# Probing a minibinder against an N-acetyltransferase domain

The surface this binder covers is a patchwork of helices, strands and loops, with hydrophobic side chains set among many charged ones. It belongs to the target, an N-acetyltransferase domain-containing protein from Eubacteriales. The 94-residue minibinder meets it with four helices and a long loop.

Target sequence: MSIKFRIATERDCDLMFKWVNDEKVRANAFRSKVIRYDEHKEWFKKKIASDTTKIFIASRNNEDIGQIRIDIEERIGTIDYSIAKCYRGKGYGVELLTGITRLIKEYKIPVVKLVGKVKYANTASKKAFIKAGYTEERKEEFIEFSKQT

Starting binder: MKEYTDEEFVELVRKYQNVPEEEMTPEEQEDFERAVLAYGRMEESGALDKYIEDIFISEDFPMSPEEKEQDARAERRIRRLLEEGAARYRAANA

Predicted structure:
């Protein structure tokens, strides 16, 4: 059964907190410190209300499996995604990175380019972006993956 | 010199990739460098595939200028060591 996407709402705050605060997720984040709940709650409230952020919850077989977020600046969408712990290792990261291009069209999201910034030791994400058809550019401080939309 | 398995090297990279160099002892720094070299070798060979998961996160909270510079230094160091580890693998298997 294929992955389905829904727009995140305020009810997803605790779910998002659990996913983004996972130890392995934090280790691959540029700001890697454990996130406090009060900090997350304020951040999430702002992101949900923002016209320049779109957060999608991915589900399969009626189970929430992960999230993908686009932060929009000057028609460039910067991607963030994560897969819930028990759904890792199943190729869902590639499915999220592939599915977001359809969501851009469906929801008329105003981006012409998608960008992901990946830490050098985050091999899983590097492979996922490549499999999803993104172009790699190695920079001094991160790897940038991009795809025209 | 302490011996590590491949899995232990992967965990050392995860543990220390976000630790400022100034907060590591000289022994921890040496072990971390060895781990990143091994990680680069494993990545180049394909051996890393059995230890990696679908995990990704990007920027999601502001960082101070000092935090940004610490992360930048760490990533430049990690890039160099990963590339060296991969190069050592290629040279050994040419």
């Amino acid at each position: 059964m294929s992955i389905k996407f829904r727009i995140a709402t305020e009810r997803d705050c605790d779910l998002m907190f659990k996913w983004v605060n996972d130890e392995k997720v934090r280790a691959n984040a540029f700001r890697s410190k454990v996130i406090r709940y009060d900090e997350h709650k304020e951040w999430f409230k702002k992101k949900i209300a923002s016209d320049t952020t779109k957060i999608f919850i991915a589900s399969r077989n009626n189970e929430d499996i992960g999230q993908i977020r686009i932060d929009i600046e000057e028609r460039i969408g910067t991607i963030d995604y994560s897969i819930a712990k028990c759904y890792r290792g199943k190729g869902y990261g590639v499915e999220l990175l592939t599915g977001i291009t359809r969501l851009i069209k469906e929801y008329k999201i105003p981006v012409v380019k998608l960008v992901g910034k990946v830490k050098y030791a985050n091999t899983a994400s590097k492979k996922a972006f490549i499999k999803a058809g993104y172009t790699e550019e190695r920079k001094e401080e991160f790897i940038e993956f991009s795809k025209q939309t | 010199m302490k011996e590590y398995t491949d899995e232990e090297f992967v965990e050392l990279v995860r543990k220390y990739q976000n630790v400022p160099e100034e907060e590591m002892t000289p022994e921890e720094q040496e072990d971390f460098e060895r781990a990143v070299l091994a990680y680069g070798r494993m990545e180049e060979s394909g051996a890393l595939d059995k230890y990696i998961e679908d995990i990704f996160i990007s920027e999601d909270f502001p960082m101070s200028p000092e935090e940004k510079e610490q992360d930048a230094r760490a990533e430049r160091r990690i890039r160099r060591l990963l590339e060296e580890g991969a190069a050592r693998y290629r040279a050994a298997n040419a």

All structures and binding effects here are computed estimates, which only experiments could confirm. Each mutant changes one binder residue in the incumbent, the best design so far.

## 1. F56M

Phe56, in the binder's long loop, rests against target Tyr81. If the binder carried F56M, would its predicted binding get stronger?

Result: No, it would stay about the same, and the starting design remains the incumbent. Met56 lies against target Ser82, and binder Asp71 gains a salt bridge to target Lys119. A flexible hydrophobic chain seems an adequate substitute for the ring in this pose.

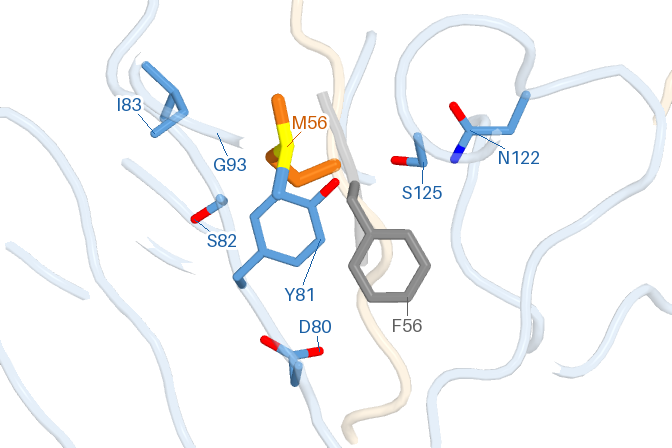
F56M near target Tyr81 and Ser82, with the old side chain gray, the new one orange and target residues blue. Dashes in these pictures mark polar contacts in a single prediction; the discussion ignores those that don't recur across predictions.

## 2. D60T

Loop residue Asp60 forms a salt bridge with target Arg26 and meets target Trp43 through packing and a backbone hydrogen bond. Is the D60T mutant predicted to bind worse?

Result: No, better, and it becomes the incumbent. Thr60 has no lasting target contact, but the binder shifts. Its Glu11 pairs with target Lys24 and its Gln17 hydrogen-bonds to target Asn122, while its Asn18 gives up its hold on target Ala27, Ser32 and Lys119. Removing the aspartate may free the loop to settle into a better overall fit.

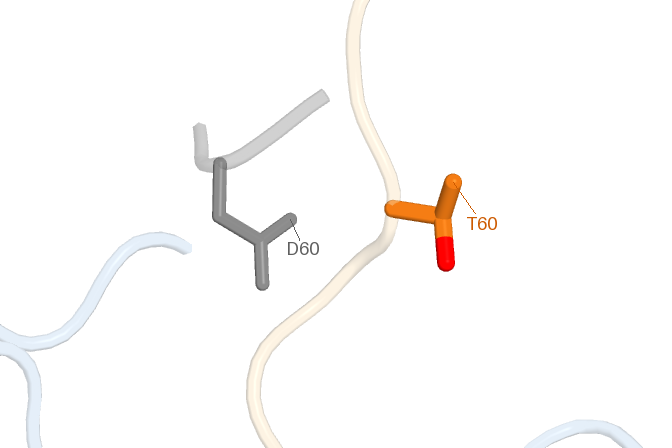
D60T, with the old binder laid onto the new pose and no target residue close enough to draw.

## 3. E59L

In the incumbent's loop, Glu59 lies against target Val118 and Lys119 and hydrogen-bonds to target Asn122. Which is predicted to bind more strongly, E59L or the incumbent?

Result: The incumbent, by far. The pose shifts, leaving Leu59 against target Phe30 with a backbone hydrogen bond to target Asp80, and binder Glu53 loses its bond to target Tyr81. Leucine's side chain cannot hydrogen-bond, which probably unseats the loop.

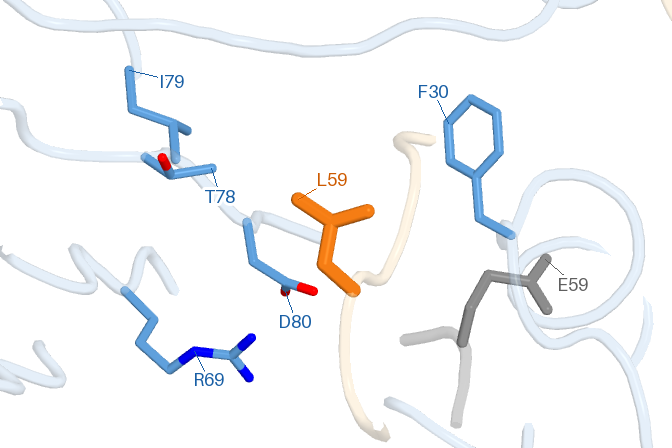
E59L near target Phe30 and Asp80, with the old binder laid onto the new pose.

## 4. D71T

Asp71, in binder helix 4, touches target Lys119 and Tyr120 and hydrogen-bonds to the backbone of target Tyr120 and Ala121. Would D71T strengthen predicted binding?

Result: No, it would be about level, so the incumbent stays. Thr71 only grazes target Phe30 in a shifted pose. Binder Glu11 and Gln17 lose their new partners while Asn18 recovers its original ones, an exchange that may offset the loss.

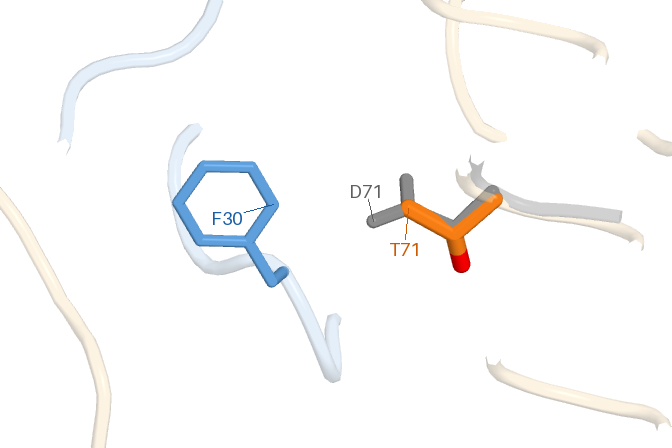
D71T near target Phe30, with the old binder laid onto the new pose.

## 5. D71W

The same Asp71, bonded to the target backbone at Tyr120 and Ala121, now becomes tryptophan. Is D71W expected to bind worse?

Result: Yes, worse. The binder adopts a different pose, with Trp71 against target Phe30, Glu141 and Phe142. Since threonine is tolerated, bulk is a likelier cause than the missing charge.

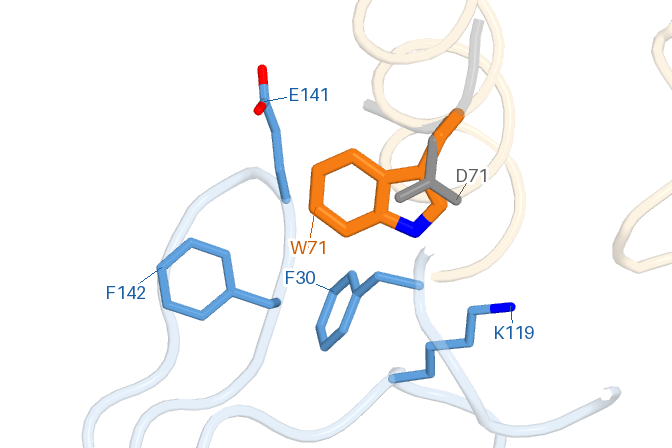
D71W near target Phe30, Glu141 and Phe142, with the old binder laid onto the new pose.

## 6. R14Y

Arg14, in binder helix 1, sits close to another positive charge, target Lys24. Does R14Y or the incumbent rank higher in predicted binding?

Result: The incumbent, by a wide margin. Tyr14 presses on target Lys24 and Ala124, but binder Ile55 loses target Asn28 and Ser82, and binder Phe56 loses target Ile79. The ring may disturb the neighbouring loop, outweighing any relief from repulsion.

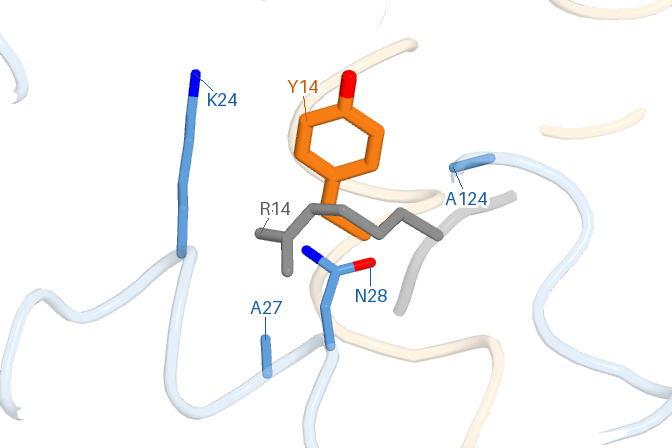
R14Y near target Lys24, Asn28 and Ala124.

## 7. E11P

Glu11, also in helix 1, forms a salt bridge with target Lys24. With E11P, would modelled binding get stronger?

Result: No, it would weaken. Pro11 holds no steady contact, the pose shifts, and binder Gln17 leaves target Asn122 and Thr123. Proline removes the charge and tends to distort helices, and either effect could matter.

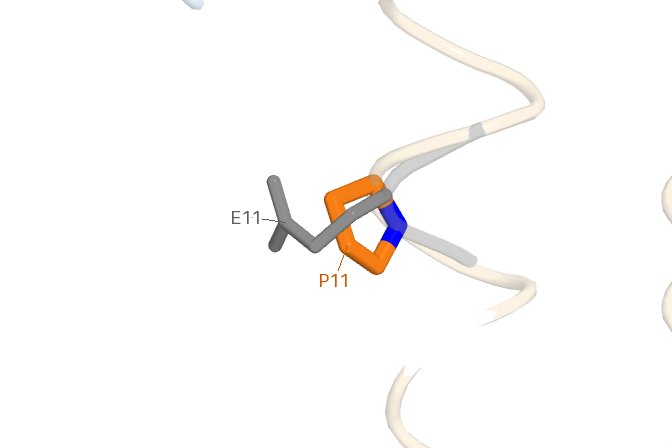
E11P, with the old binder laid onto the new pose and no target residue within drawing range.

## 8. I52F

Loop residue Ile52 nestles against Lys127, Ala128 and Lys131 on a target helix. Is I52F predicted to bind worse?

Result: Yes, much worse. The mutant has no reliable pose, so its contacts are unknown. A space that suits isoleucine may be too tight for a rigid ring.

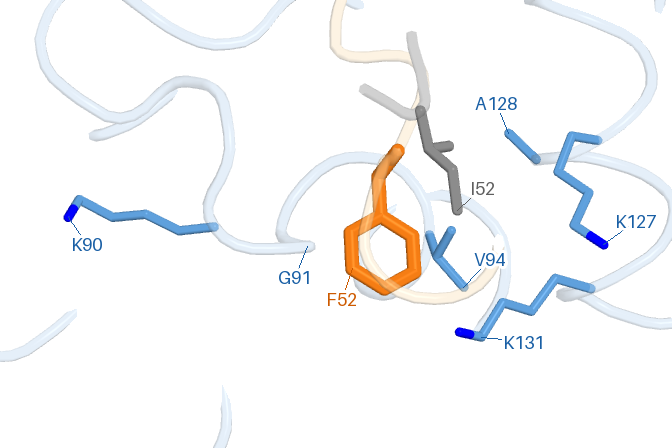
I52F near target Lys127, Ala128 and Lys131.

## 9. E75R

Glu75, in helix 4, leans on target Tyr120 and pairs with target Arg138. Between E75R and the incumbent, which has the stronger computed binding?

Result: The incumbent. In a shifted pose, Arg75 touches target Glu141 and the like-charged Lys119. Reversing the charge probably trades attraction for repulsion.

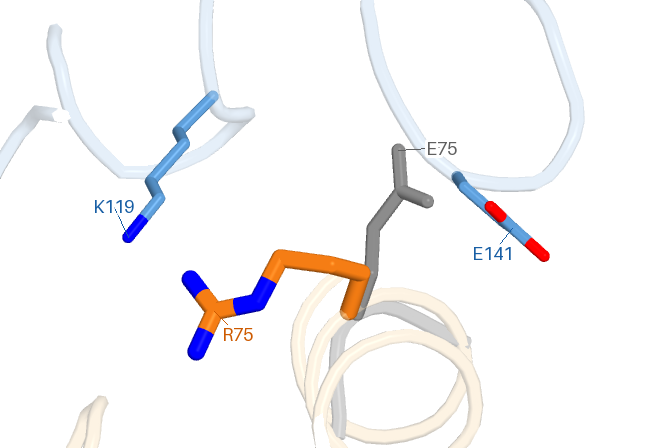
E75R near target Lys119 and Glu141, with the old binder laid onto the new pose.

## 10. I55K

Loop residue Ile55 fits among target Lys24, Val25, Asn28 and Ser82. If the binder carried I55K, would it be expected to bind more tightly?

Result: No, more weakly. The pose shifts, and Lys55 makes only a backbone hydrogen bond to target Ser125. A positive chain is probably a poor replacement for hydrophobic packing beside a target lysine.

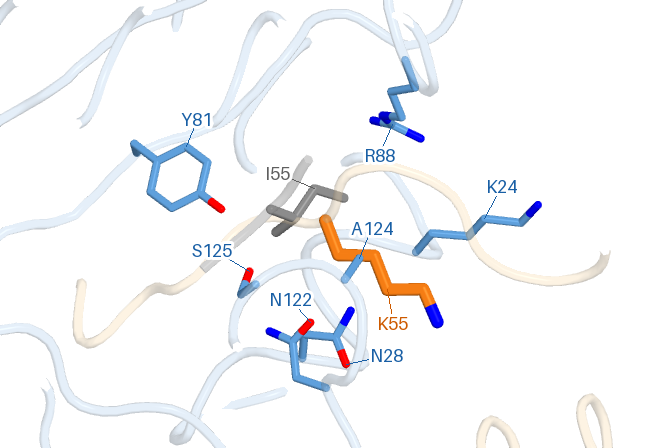
I55K near target Lys24, Asn28 and Ser125.

## 11. E53A

Glu53, in the long loop, hydrogen-bonds through its backbone to target Tyr81. Does the model have E53A binding worse?

Result: Yes, worse. Ala53 keeps that bond and adds contact with target Ala124, while binder Ile78 loses target Ala121. These contacts do not readily explain the decline.

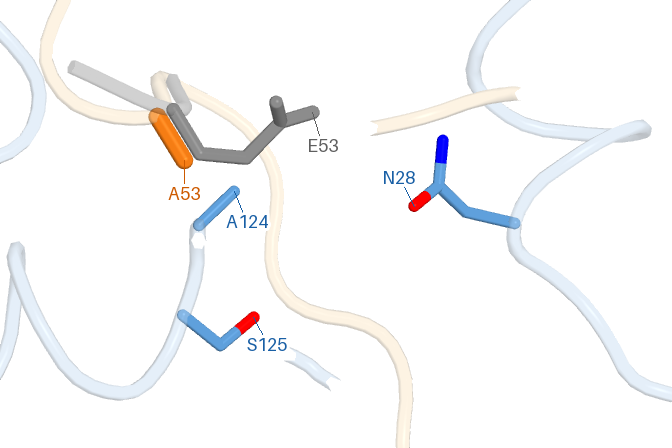
E53A near target Asn28, Ala124 and Ser125.

## 12. Y39L

Tyr39, in binder helix 2, rests on target Thr123. Ranking Y39L against the incumbent, which is predicted to bind more strongly?

Result: The incumbent, by a long way. Leu39 merely brushes target Ala121 and Thr123, the pose shifts, and binder Gln17 lets go of target Asn122 and Thr123. Leucine may lack the reach and broad face that steady this region.

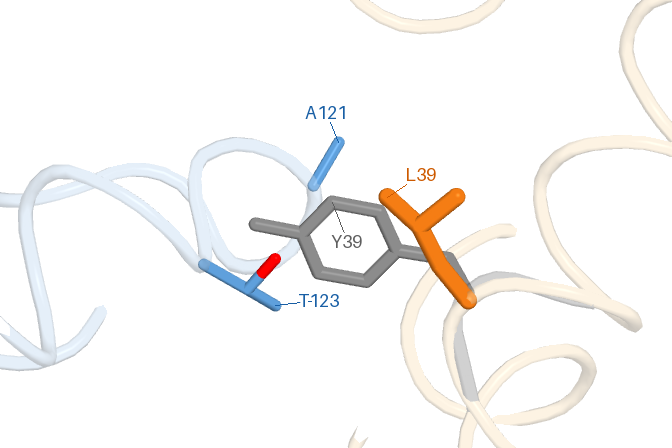
Y39L near target Ala121 and Thr123, with the old binder laid onto the new pose.

## 13. L48M

Leu48, in binder helix 3, lightly touches target Lys127. Would L48M improve predicted binding?

Result: No, it would weaken it. Met48 skims target Thr123, and the binder shifts, losing Glu11's salt bridge to target Lys24. Leucine's branched shape may help position the helices, though such faint contacts leave the cause unclear.

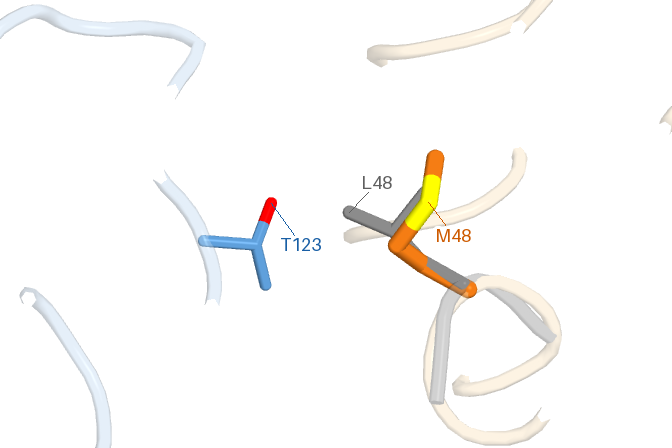
L48M near target Thr123, with the old binder laid onto the new pose.

## 14. L82D

Leu82, in helix 4, makes only glancing contact with target Thr123. Is L82D expected to bind worse?

Result: Yes, far worse, and no dependable pose emerges. Aspartate is charged and favors helices poorly, so it may disrupt packing within the binder.

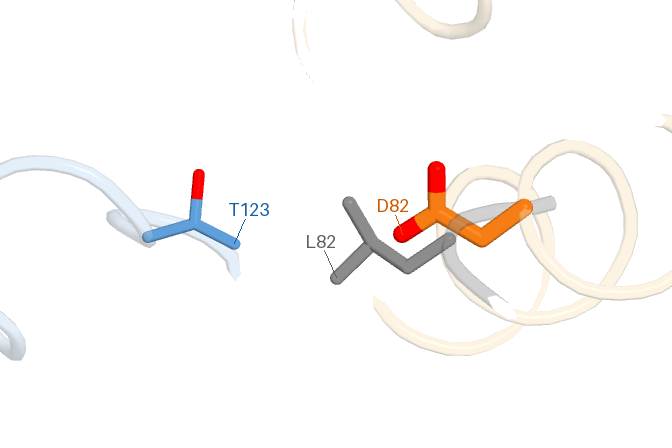
L82D near target Thr123.

## 15. L82E

The same Leu82, at the edge of target Thr123, now becomes glutamate. Which comes out stronger in the prediction, L82E or the incumbent?

Result: The incumbent. Glu82 forms a salt bridge with target Lys127, but binder Ile52 loses its contact with that lysine. Both acids fall short, suggesting that leucine's hydrophobic bulk matters; glutamate's reach and greater ease in helices may soften the loss.

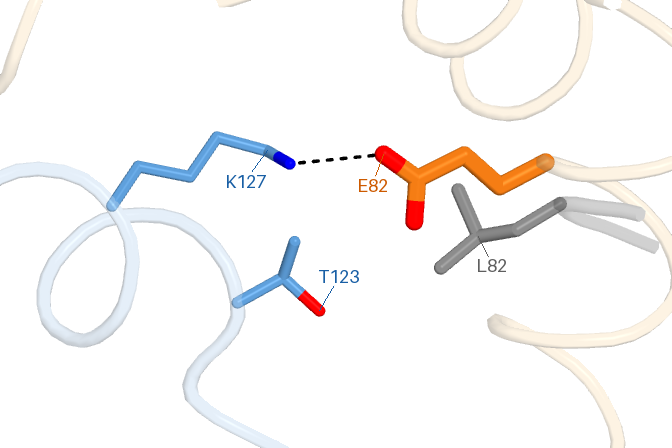
L82E near target Thr123 and Lys127.

## 16. N18T

Asn18, in the loop after helix 1, sits loosely beside target Lys119, Ala121 and Asn122. If the binder carried N18T, would its predicted binding get stronger?

Result: Yes, and this mutant becomes the incumbent. Thr18 packs more firmly against the same residues, although binder Asp49 loses a salt bridge to target Lys131. Threonine's compact, branched side chain probably fits this target loop more snugly.

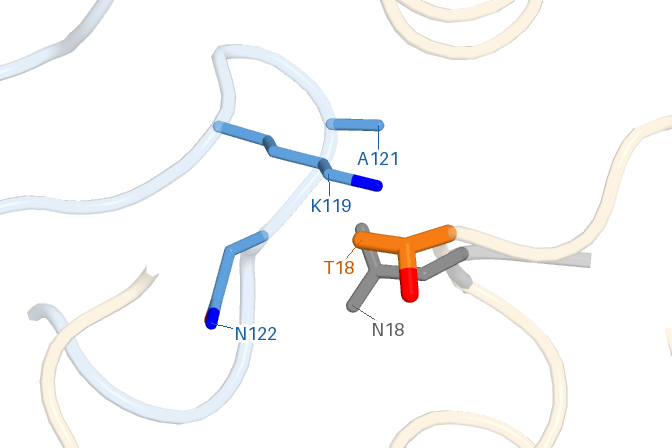
N18T near target Lys119, Ala121 and Asn122.

## The best design

The best design carries D60T+N18T. It is predicted to bind far better than the starting design, with a confidently modelled interface.

Final binder: MKEYTDEEFVELVRKYQTVPEEEMTPEEQEDFERAVLAYGRMEESGALDKYIEDIFISETFPMSPEEKEQDARAERRIRRLLEEGAARYRAANA

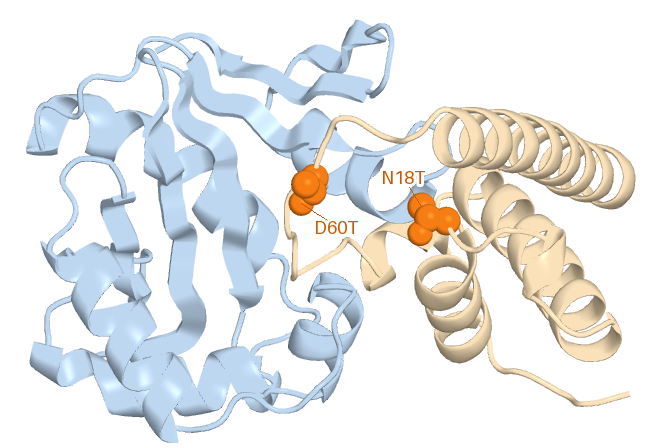
The whole final complex, with the target pale blue, the binder pale orange and the changed side chains as orange spheres.

## What does this target want from a binder?

The predictions favor a long loop that combines hydrophobic packing with backbone hydrogen bonds along the target's strands. Binder Ile52 suits target Lys127, Ala128 and Lys131, and binder Ile55 suits target Val25 and its neighbours. Binder Phe56 sits among target Ile79, Tyr81, Val118 and Phe129; methionine is tolerated there, but is tested only in the starting pose. Glutamate is preferred at binder positions 53 and 59, and threonine over aspartate at 60.

Around this loop, the models favor acids at binder positions 11 and 75, facing target Lys24 and Arg138. They also favor Thr18 against the target's Lys119 to Asn122 loop, Tyr39 on target Thr123, and a small polar residue at binder position 71. Arg14, Leu48 and Leu82 are worth keeping in the binder despite their unpromising contacts.

The changes that lower predicted binding, and are best avoided, include new aromatic rings at binder positions 14, 52 and 71, positive charges at 55 and 75, acids at 82 and proline at 11.